The binder, an antibody Fv, covered a surface of a TumE family toxin-antitoxin protein from Natrialbaceae that was formed by strands near the start of the chain, an adjoining loop and a helical stretch much later in the sequence. Acidic side chains were scattered among its hydrophobic and aromatic groups. Every structure described here was predicted, and every statement about binding was inferred from those predictions without any measurement.

Target sequence: MTKDFGETYAEVQAWAVPSSGRYPDGVKYSMQYGNTGAETIIRYDNFPDHPGTTPHHKHLPNGETTDIEFSGLEALYDRFKQEVCDHGEHW

Starting binder: VH: QVQLEQSGAEVKKPGSSVKVSCKASGPTFRNLYISWVRQAPGQGLEWMGRINIYRGTANYAQKFQGRVTFTADKSTATSYMELRSLKSEDTAVYYCARNRELKSSYGMDVWGLGTTVTVSS VL: DIVMTQSPLSLPVIPGEPASISCRSSQSLLTSDGDNYLDWYLQKPGQSPQLLIYLASNRASGVPDRFSGSGSGTDFTLTISRVEAEDVGVYYCLQNSIFFPHTFGGGTKLEIK

Binder residues carry the prefix H: or L: for the heavy or light chain, and target residues have no prefix. Numbering is sequential along each chain and follows no antibody scheme. In the starting model, the heavy chain met the largely polar side chains of T2, D4, E7, Y9, E11 and Q13. CDR-L3 lay over M1 and the strand from V12 to W15, while CDR-L1 reached the helix around Y77, D78 and K81. Each mutant was made from, and compared with, the parent sequence, meaning the best design up to that point.

## Mutant 1: H:R30K

In CDR-H1, H:R30 rested against the loop residue E7. Under H:R30K, predicted affinity for the target went up, and the mutation entered the parent sequence. The lysine formed a salt bridge with E7, while H:N31 lost its contact with D4. Since both side chains are positive, the gain probably came from better placement of the charge.

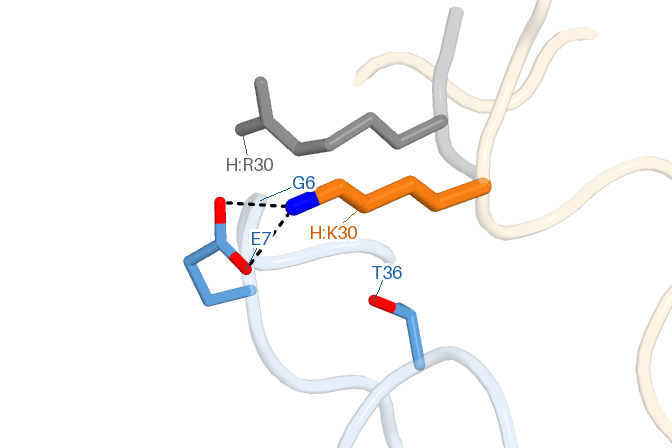
H:R30K near G6, E7 and T36, with the old side chain in gray, the new one in orange and target residues in blue. Only one of the repeated predictions is pictured each time, with dashes for its possible hydrogen bonds; the text goes by what most predictions agree on, which may be fewer bonds.

## Mutant 2: H:R55W

Tryptophan replaced H:R55 of CDR-H2, which lay against Y9 and formed a salt bridge with E11. The variant's predicted engagement with the target faded sharply, and the arginine was kept. The complex could not be modelled reliably, but a bulky, neutral ring could not have preserved the charge pairing with E11.

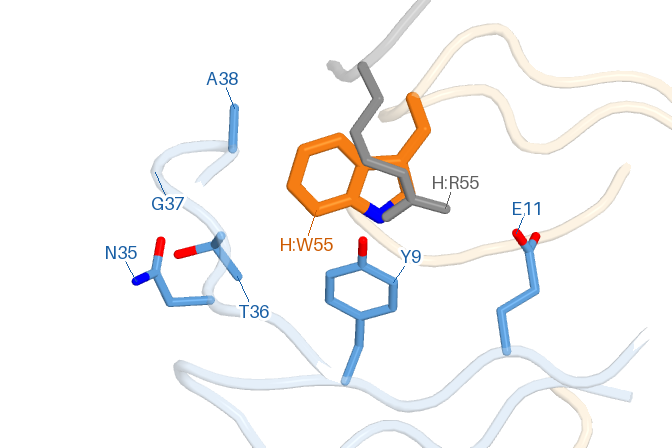
H:R55W with Y9, E11 and the target segment from N35 to A38.

## Mutant 3: H:S104D

H:S104 in CDR-H3, which had no persistent contact with the target, was changed to aspartate. The modelled interaction was essentially unaffected, and the mutation was not adopted. The aspartate also found no steady partner, suggesting that the added charge lay too far from the target to matter.

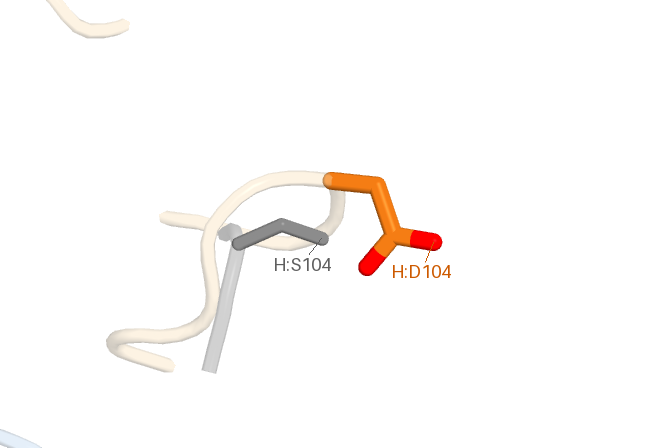
H:S104D, with the old binder superimposed on the new pose and no target residue near enough to show.

## Mutant 4: L:I98V

In CDR-L3, L:I98 nestled against M1, V12 and A14 and shared a main-chain hydrogen bond with A14. Under L:I98V, computed affinity went down, so isoleucine stayed. No dependable pose emerged. Valine is one carbon smaller and may have filled this hydrophobic patch less completely.

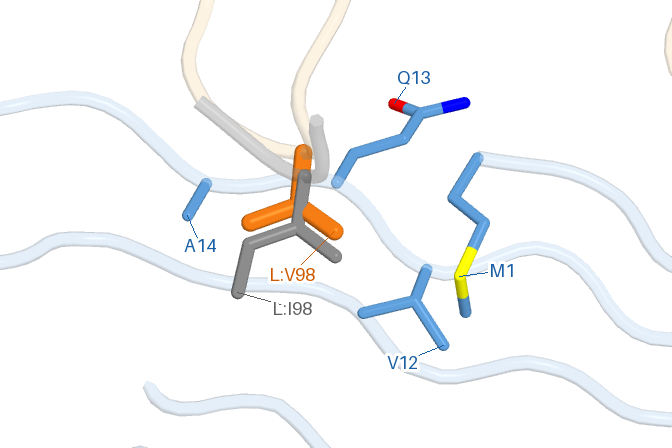
L:I98V with M1, V12, Q13 and A14.

## Mutant 5: H:R55E

H:R55, the partner of Y9 and E11, was next exchanged for glutamate. This variant's engagement was predicted to weaken greatly, and the parent sequence stood. Its placement on the target was uncertain. The charge reversal presumably turned attraction to E11 into repulsion, and together with the tryptophan result it pointed to a need for a long, positive side chain.

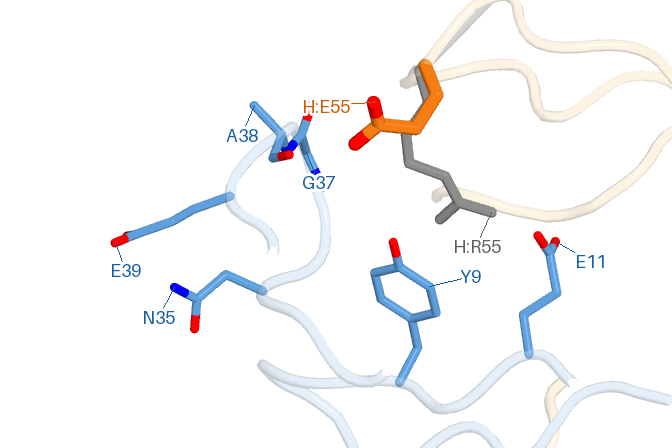
H:R55E superimposed on the parent's pose, near Y9, E11, A38 and E39.

## Mutant 6: H:N31D

Aspartate was substituted for H:N31 of CDR-H1, which touched T36 in the parent sequence. The predicted interaction suffered badly, and the mutation was discarded. No trustworthy contacts could be assigned. Because the two side chains are almost identical in shape, the likeliest cause was the new negative charge near acidic target residues such as D4.

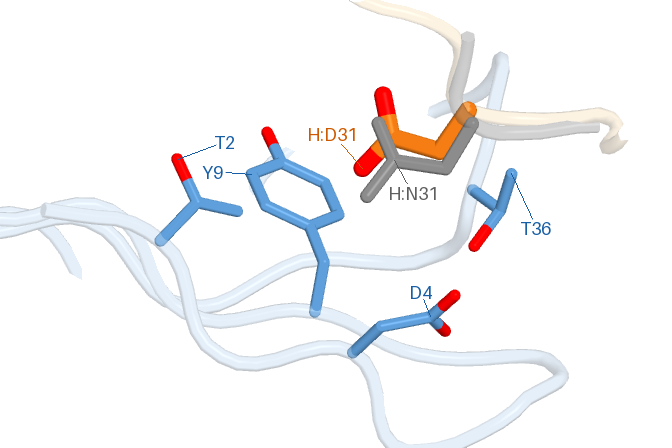
H:N31D with T2, D4, Y9 and T36.

## Mutant 7: H:E101Y

H:E101 in CDR-H3 held its negative charge close to that of D4. Under H:E101Y, predicted affinity rose markedly, and the mutation joined H:R30K in the parent sequence. The tyrosine leaned on T2, and its backbone hydrogen-bonded to that of D4. Elsewhere, H:K103 gained a hydrogen bond to the backbone of W91 and L:S97 a main-chain bond with M1, although the salt bridge between H:R50 and E11 was lost. Relief of repulsion and closer packing probably both contributed.

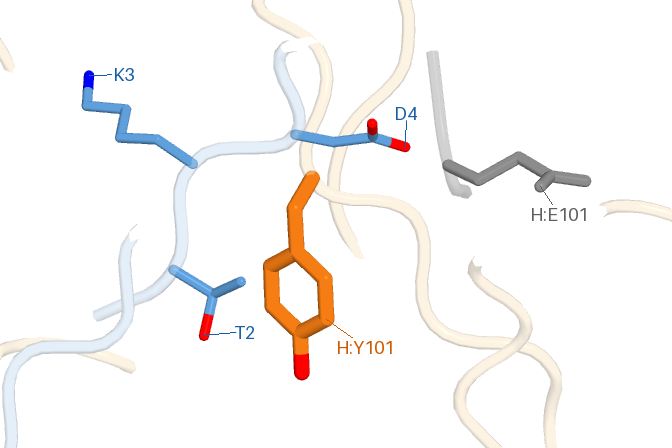
H:E101Y beside T2, K3 and D4, with the old binder superimposed on the new pose.

## Mutant 8: H:F29S

H:F29 of CDR-H1, which made no lasting contact with the target, was reduced to serine. The variant's modelled engagement remained about steady, and phenylalanine was retained. The serine likewise stayed clear of the target. Hydrogen bonds appeared between H:N31 and D4 and between H:Y106 and the backbone of T2, but brought no evident advantage.

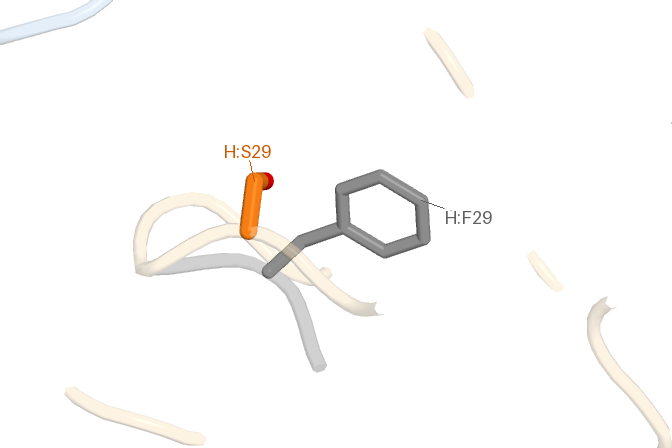
H:F29S, with no target residue close enough to be drawn.

## Mutant 9: H:R50T

Threonine took the place of H:R50 in CDR-H2, which donated a hydrogen bond to T2. The computed interaction suffered severely, leaving the parent sequence unchanged. The binder could not be positioned with confidence. A short, neutral side chain probably could neither reach T2 nor offset the charge of nearby E11.

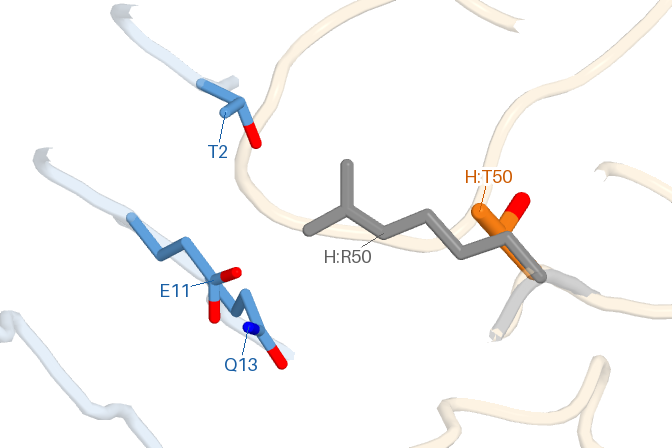
H:R50T superimposed on the parent's pose, with T2, E11 and Q13.

## Mutant 10: H:R50K

The same arginine, hydrogen-bonded to T2, was then changed to lysine. Under H:R50K, expected affinity held roughly steady, and arginine remained in the parent sequence. The lysine traded the T2 bond for a salt bridge with E11. H:N31 gained hydrogen bonds to D4 and the backbone of G6, and H:R55 met T36, while the bonds from H:Y33 to E11 and from H:N59 to Q13 disappeared. Set beside the threonine result, this implied that length and positive charge mattered more than the particular partner.

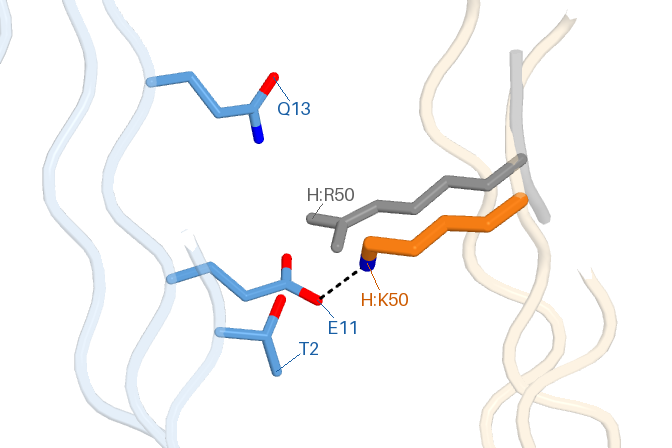
H:R50K with T2, E11 and Q13.

## Mutant 11: L:F100M

Methionine replaced L:F100 of CDR-L3, which lay against Q13 and W15 and paired its backbone with that of A14. The variant's predicted engagement intensified, and it became the parent sequence. Methionine preserved all of these contacts. In the heavy chain, H:N31 gained a hydrogen bond to D4 and H:R50 recovered its salt bridge with E11, while H:Y33 let go of T2 and E11. The more flexible side chain may have allowed the whole Fv to settle better, though the local contacts alone did not explain the gain.

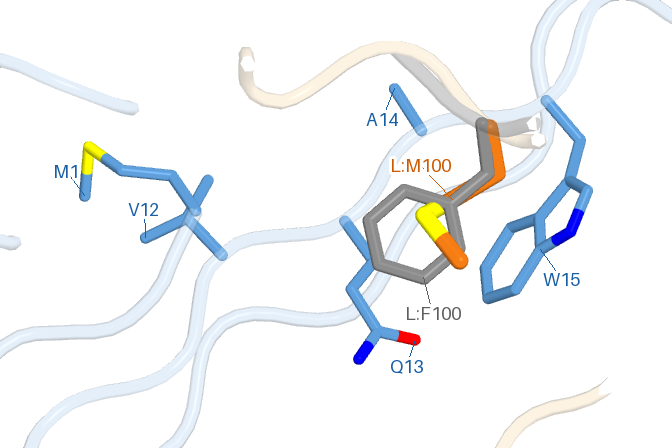
L:F100M with M1 and the target strand from V12 to W15.

## Mutant 12: L:F99V

The neighbouring L:F99, which only grazed A14 and L73, was changed to valine. The modelled interaction suffered, and the mutation was dropped. Valine brushed A14 alone. The links from H:K30 to E7, H:N31 to D4 and L:D33 to Y77 were lost, while H:Y33 returned to T2 and E11 and H:Q62 met W15. Despite its slight direct contact, the phenyl ring may have helped to set the angle of the binder.

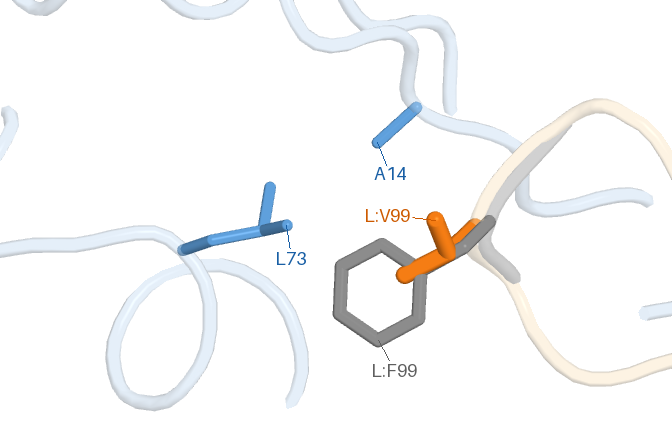
L:F99V with A14 and L73.

## Mutant 13: L:S97F

L:S97 in CDR-L3 was joined to M1 by a hydrogen bond between their backbones. Under L:S97F, predicted affinity fell steeply, and serine was kept. The modelling gave no reliable arrangement of the complex. Phenylalanine offers the same backbone groups, so the loss plausibly reflected a lack of room for its ring.

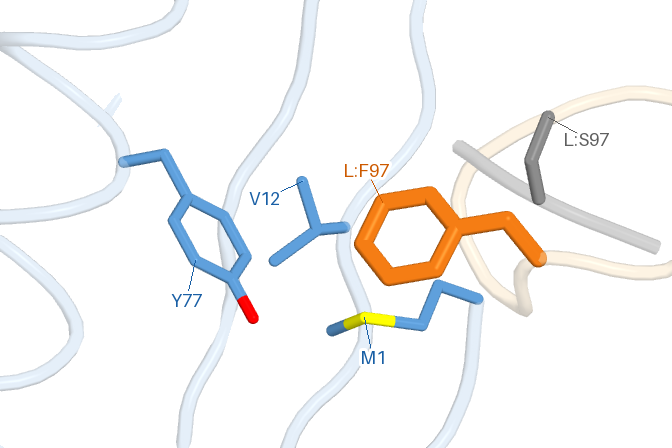
L:S97F superimposed on the parent's pose, near M1, V12 and Y77.

## Mutant 14: L:S32L

L:S32 of CDR-L1, hydrogen-bonded to D78 on the helix, was mutated to leucine. The variant's computed engagement faded substantially, and it was not carried forward. Leucine lay against E74 and Y77, and L:F99 settled onto A14, but the bond to D78 was gone. Added nonpolar contact apparently could not replace a small hydrogen-bond donor on this acidic part of the helix.

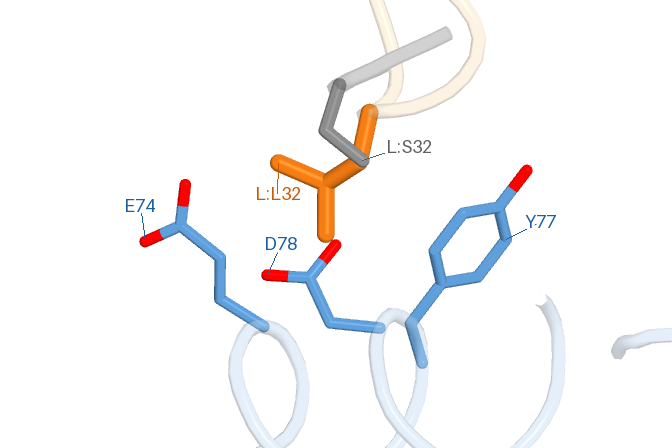
L:S32L with E74, Y77 and D78.

## Mutant 15: H:Y101E

H:Y101, which rested on T2 and shared a backbone hydrogen bond with D4, was returned to glutamate. The predicted interaction suffered, so tyrosine stayed. The glutamate touched T2 and hydrogen-bonded to it, but again brought its charge close to D4. H:Y33 gained contacts with T2 and E11, whereas H:R50 lost both of those partners and H:K30 its salt bridge with E7. The reversal supported the inference that an acid beside D4 was costly.

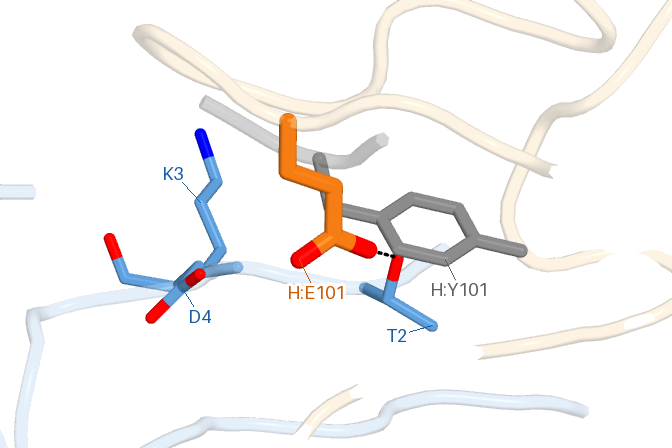
H:Y101E with T2, K3 and D4.

## Mutant 16: H:L102K

H:L102 of CDR-H3 lay against D4. Under H:L102K, computed affinity held about level, and the parent sequence kept leucine. The lysine touched D4 without forming a salt bridge, which may explain why a complementary charge added nothing. In the light chain, packing against A14 passed from L:I98 to L:M100.

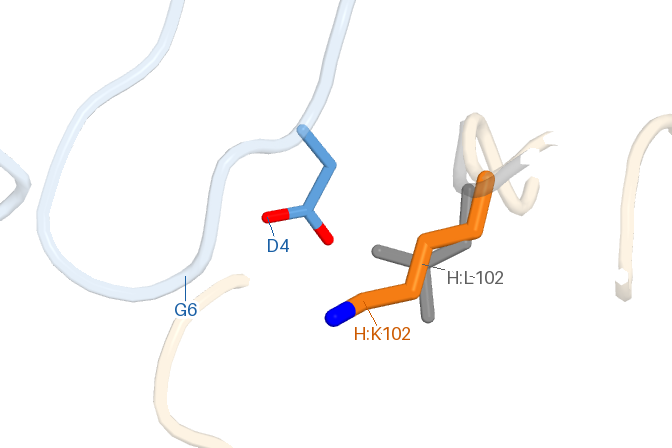
H:L102K with D4 and G6.

## Mutant 17: H:L102N

The same leucine, in contact with D4, was replaced by asparagine. This variant's engagement was predicted to remain much the same, and it was not taken up. The asparagine hydrogen-bonded to the backbone of D4. With hydrophobic, charged and neutral polar residues performing alike, the position appeared permissive.

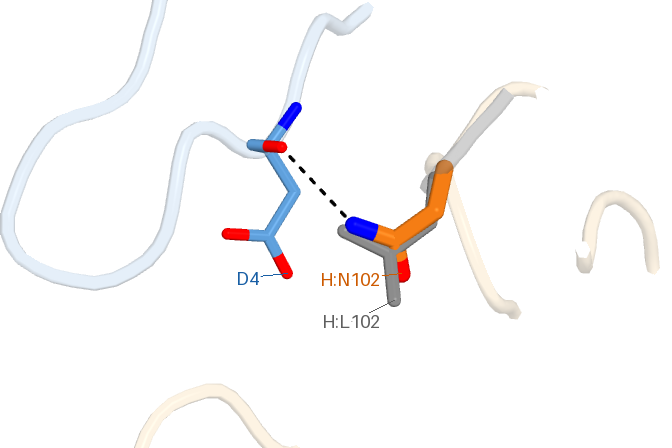
H:L102N with D4.

## Mutant 18: L:I98P

Proline was introduced at L:I98, which contacted M1, V12 and A14 and bonded to A14 through the main chain. The modelled interaction suffered heavily, and isoleucine was retained. Proline still met M1 and V12 and kept the A14 hydrogen bond, but no longer packed against A14. L:F99 pressed onto A14 and L73, while L:S97 lost its backbone bond with M1. Like valine, proline probably covered the patch less fully, and its rigid ring may also have distorted the loop.

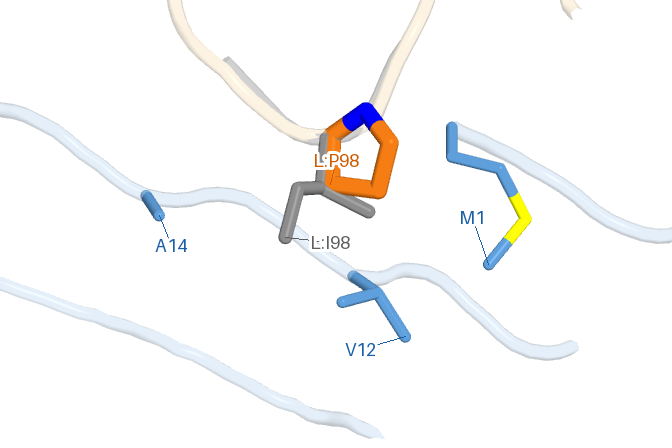
L:I98P with M1, V12 and A14.

## The resulting design and the target's preferences

The best design carried H:R30K, H:E101Y and L:F100M. It was predicted to bind far better than the starting Fv, although its interface was modelled with only moderate confidence.

Final binder: VH: QVQLEQSGAEVKKPGSSVKVSCKASGPTFKNLYISWVRQAPGQGLEWMGRINIYRGTANYAQKFQGRVTFTADKSTATSYMELRSLKSEDTAVYYCARNRYLKSSYGMDVWGLGTTVTVSS VL: DIVMTQSPLSLPVIPGEPASISCRSSQSLLTSDGDNYLDWYLQKPGQSPQLLIYLASNRASGVPDRFSGSGSGTDFTLTISRVEAEDVGVYYCLQNSIFMPHTFGGGTKLEIK

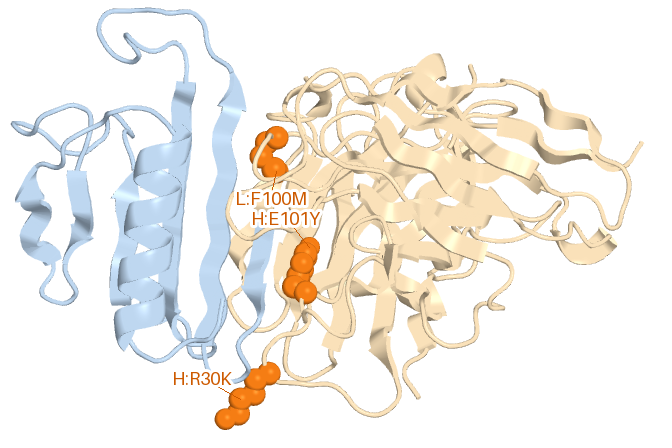
The final complex, with the target in pale blue, the binder in pale orange and the side chains changed by H:R30K, H:E101Y and L:F100M as orange spheres.

On the heavy-chain side, the predictions favored residues that complemented the acidic D4, E7 and E11. These were lysine at H:30 facing E7, arginine or lysine at H:50 near T2 and E11, and arginine at H:55, although in the final model H:R55 lay against Y9 and A38 without its earlier salt bridge. Near D4 they preferred neutral residues to acids, with asparagine at H:31 and tyrosine at H:101. H:29, H:102 and H:104 tolerated the substitutions tried.

On the light-chain side, they favored a CDR-L3 that bonded through its backbone to M1 and A14 and fitted closely over the strands. This called for a small residue at L:97, isoleucine at L:98, a large hydrophobic ring at L:99 and methionine in preference to phenylalanine at L:100. At the helix they favored a small donor at L:32 for D78. L:D33 and L:D35 also paired with K3 in the final model, but were never varied.

The changes to avoid, according to the predictions, were placing acids near D4 or E11, removing the long positive side chains at H:50 and H:55, shrinking L:I98 or L:F99, and putting bulky hydrophobic groups in place of L:S32 or L:S97.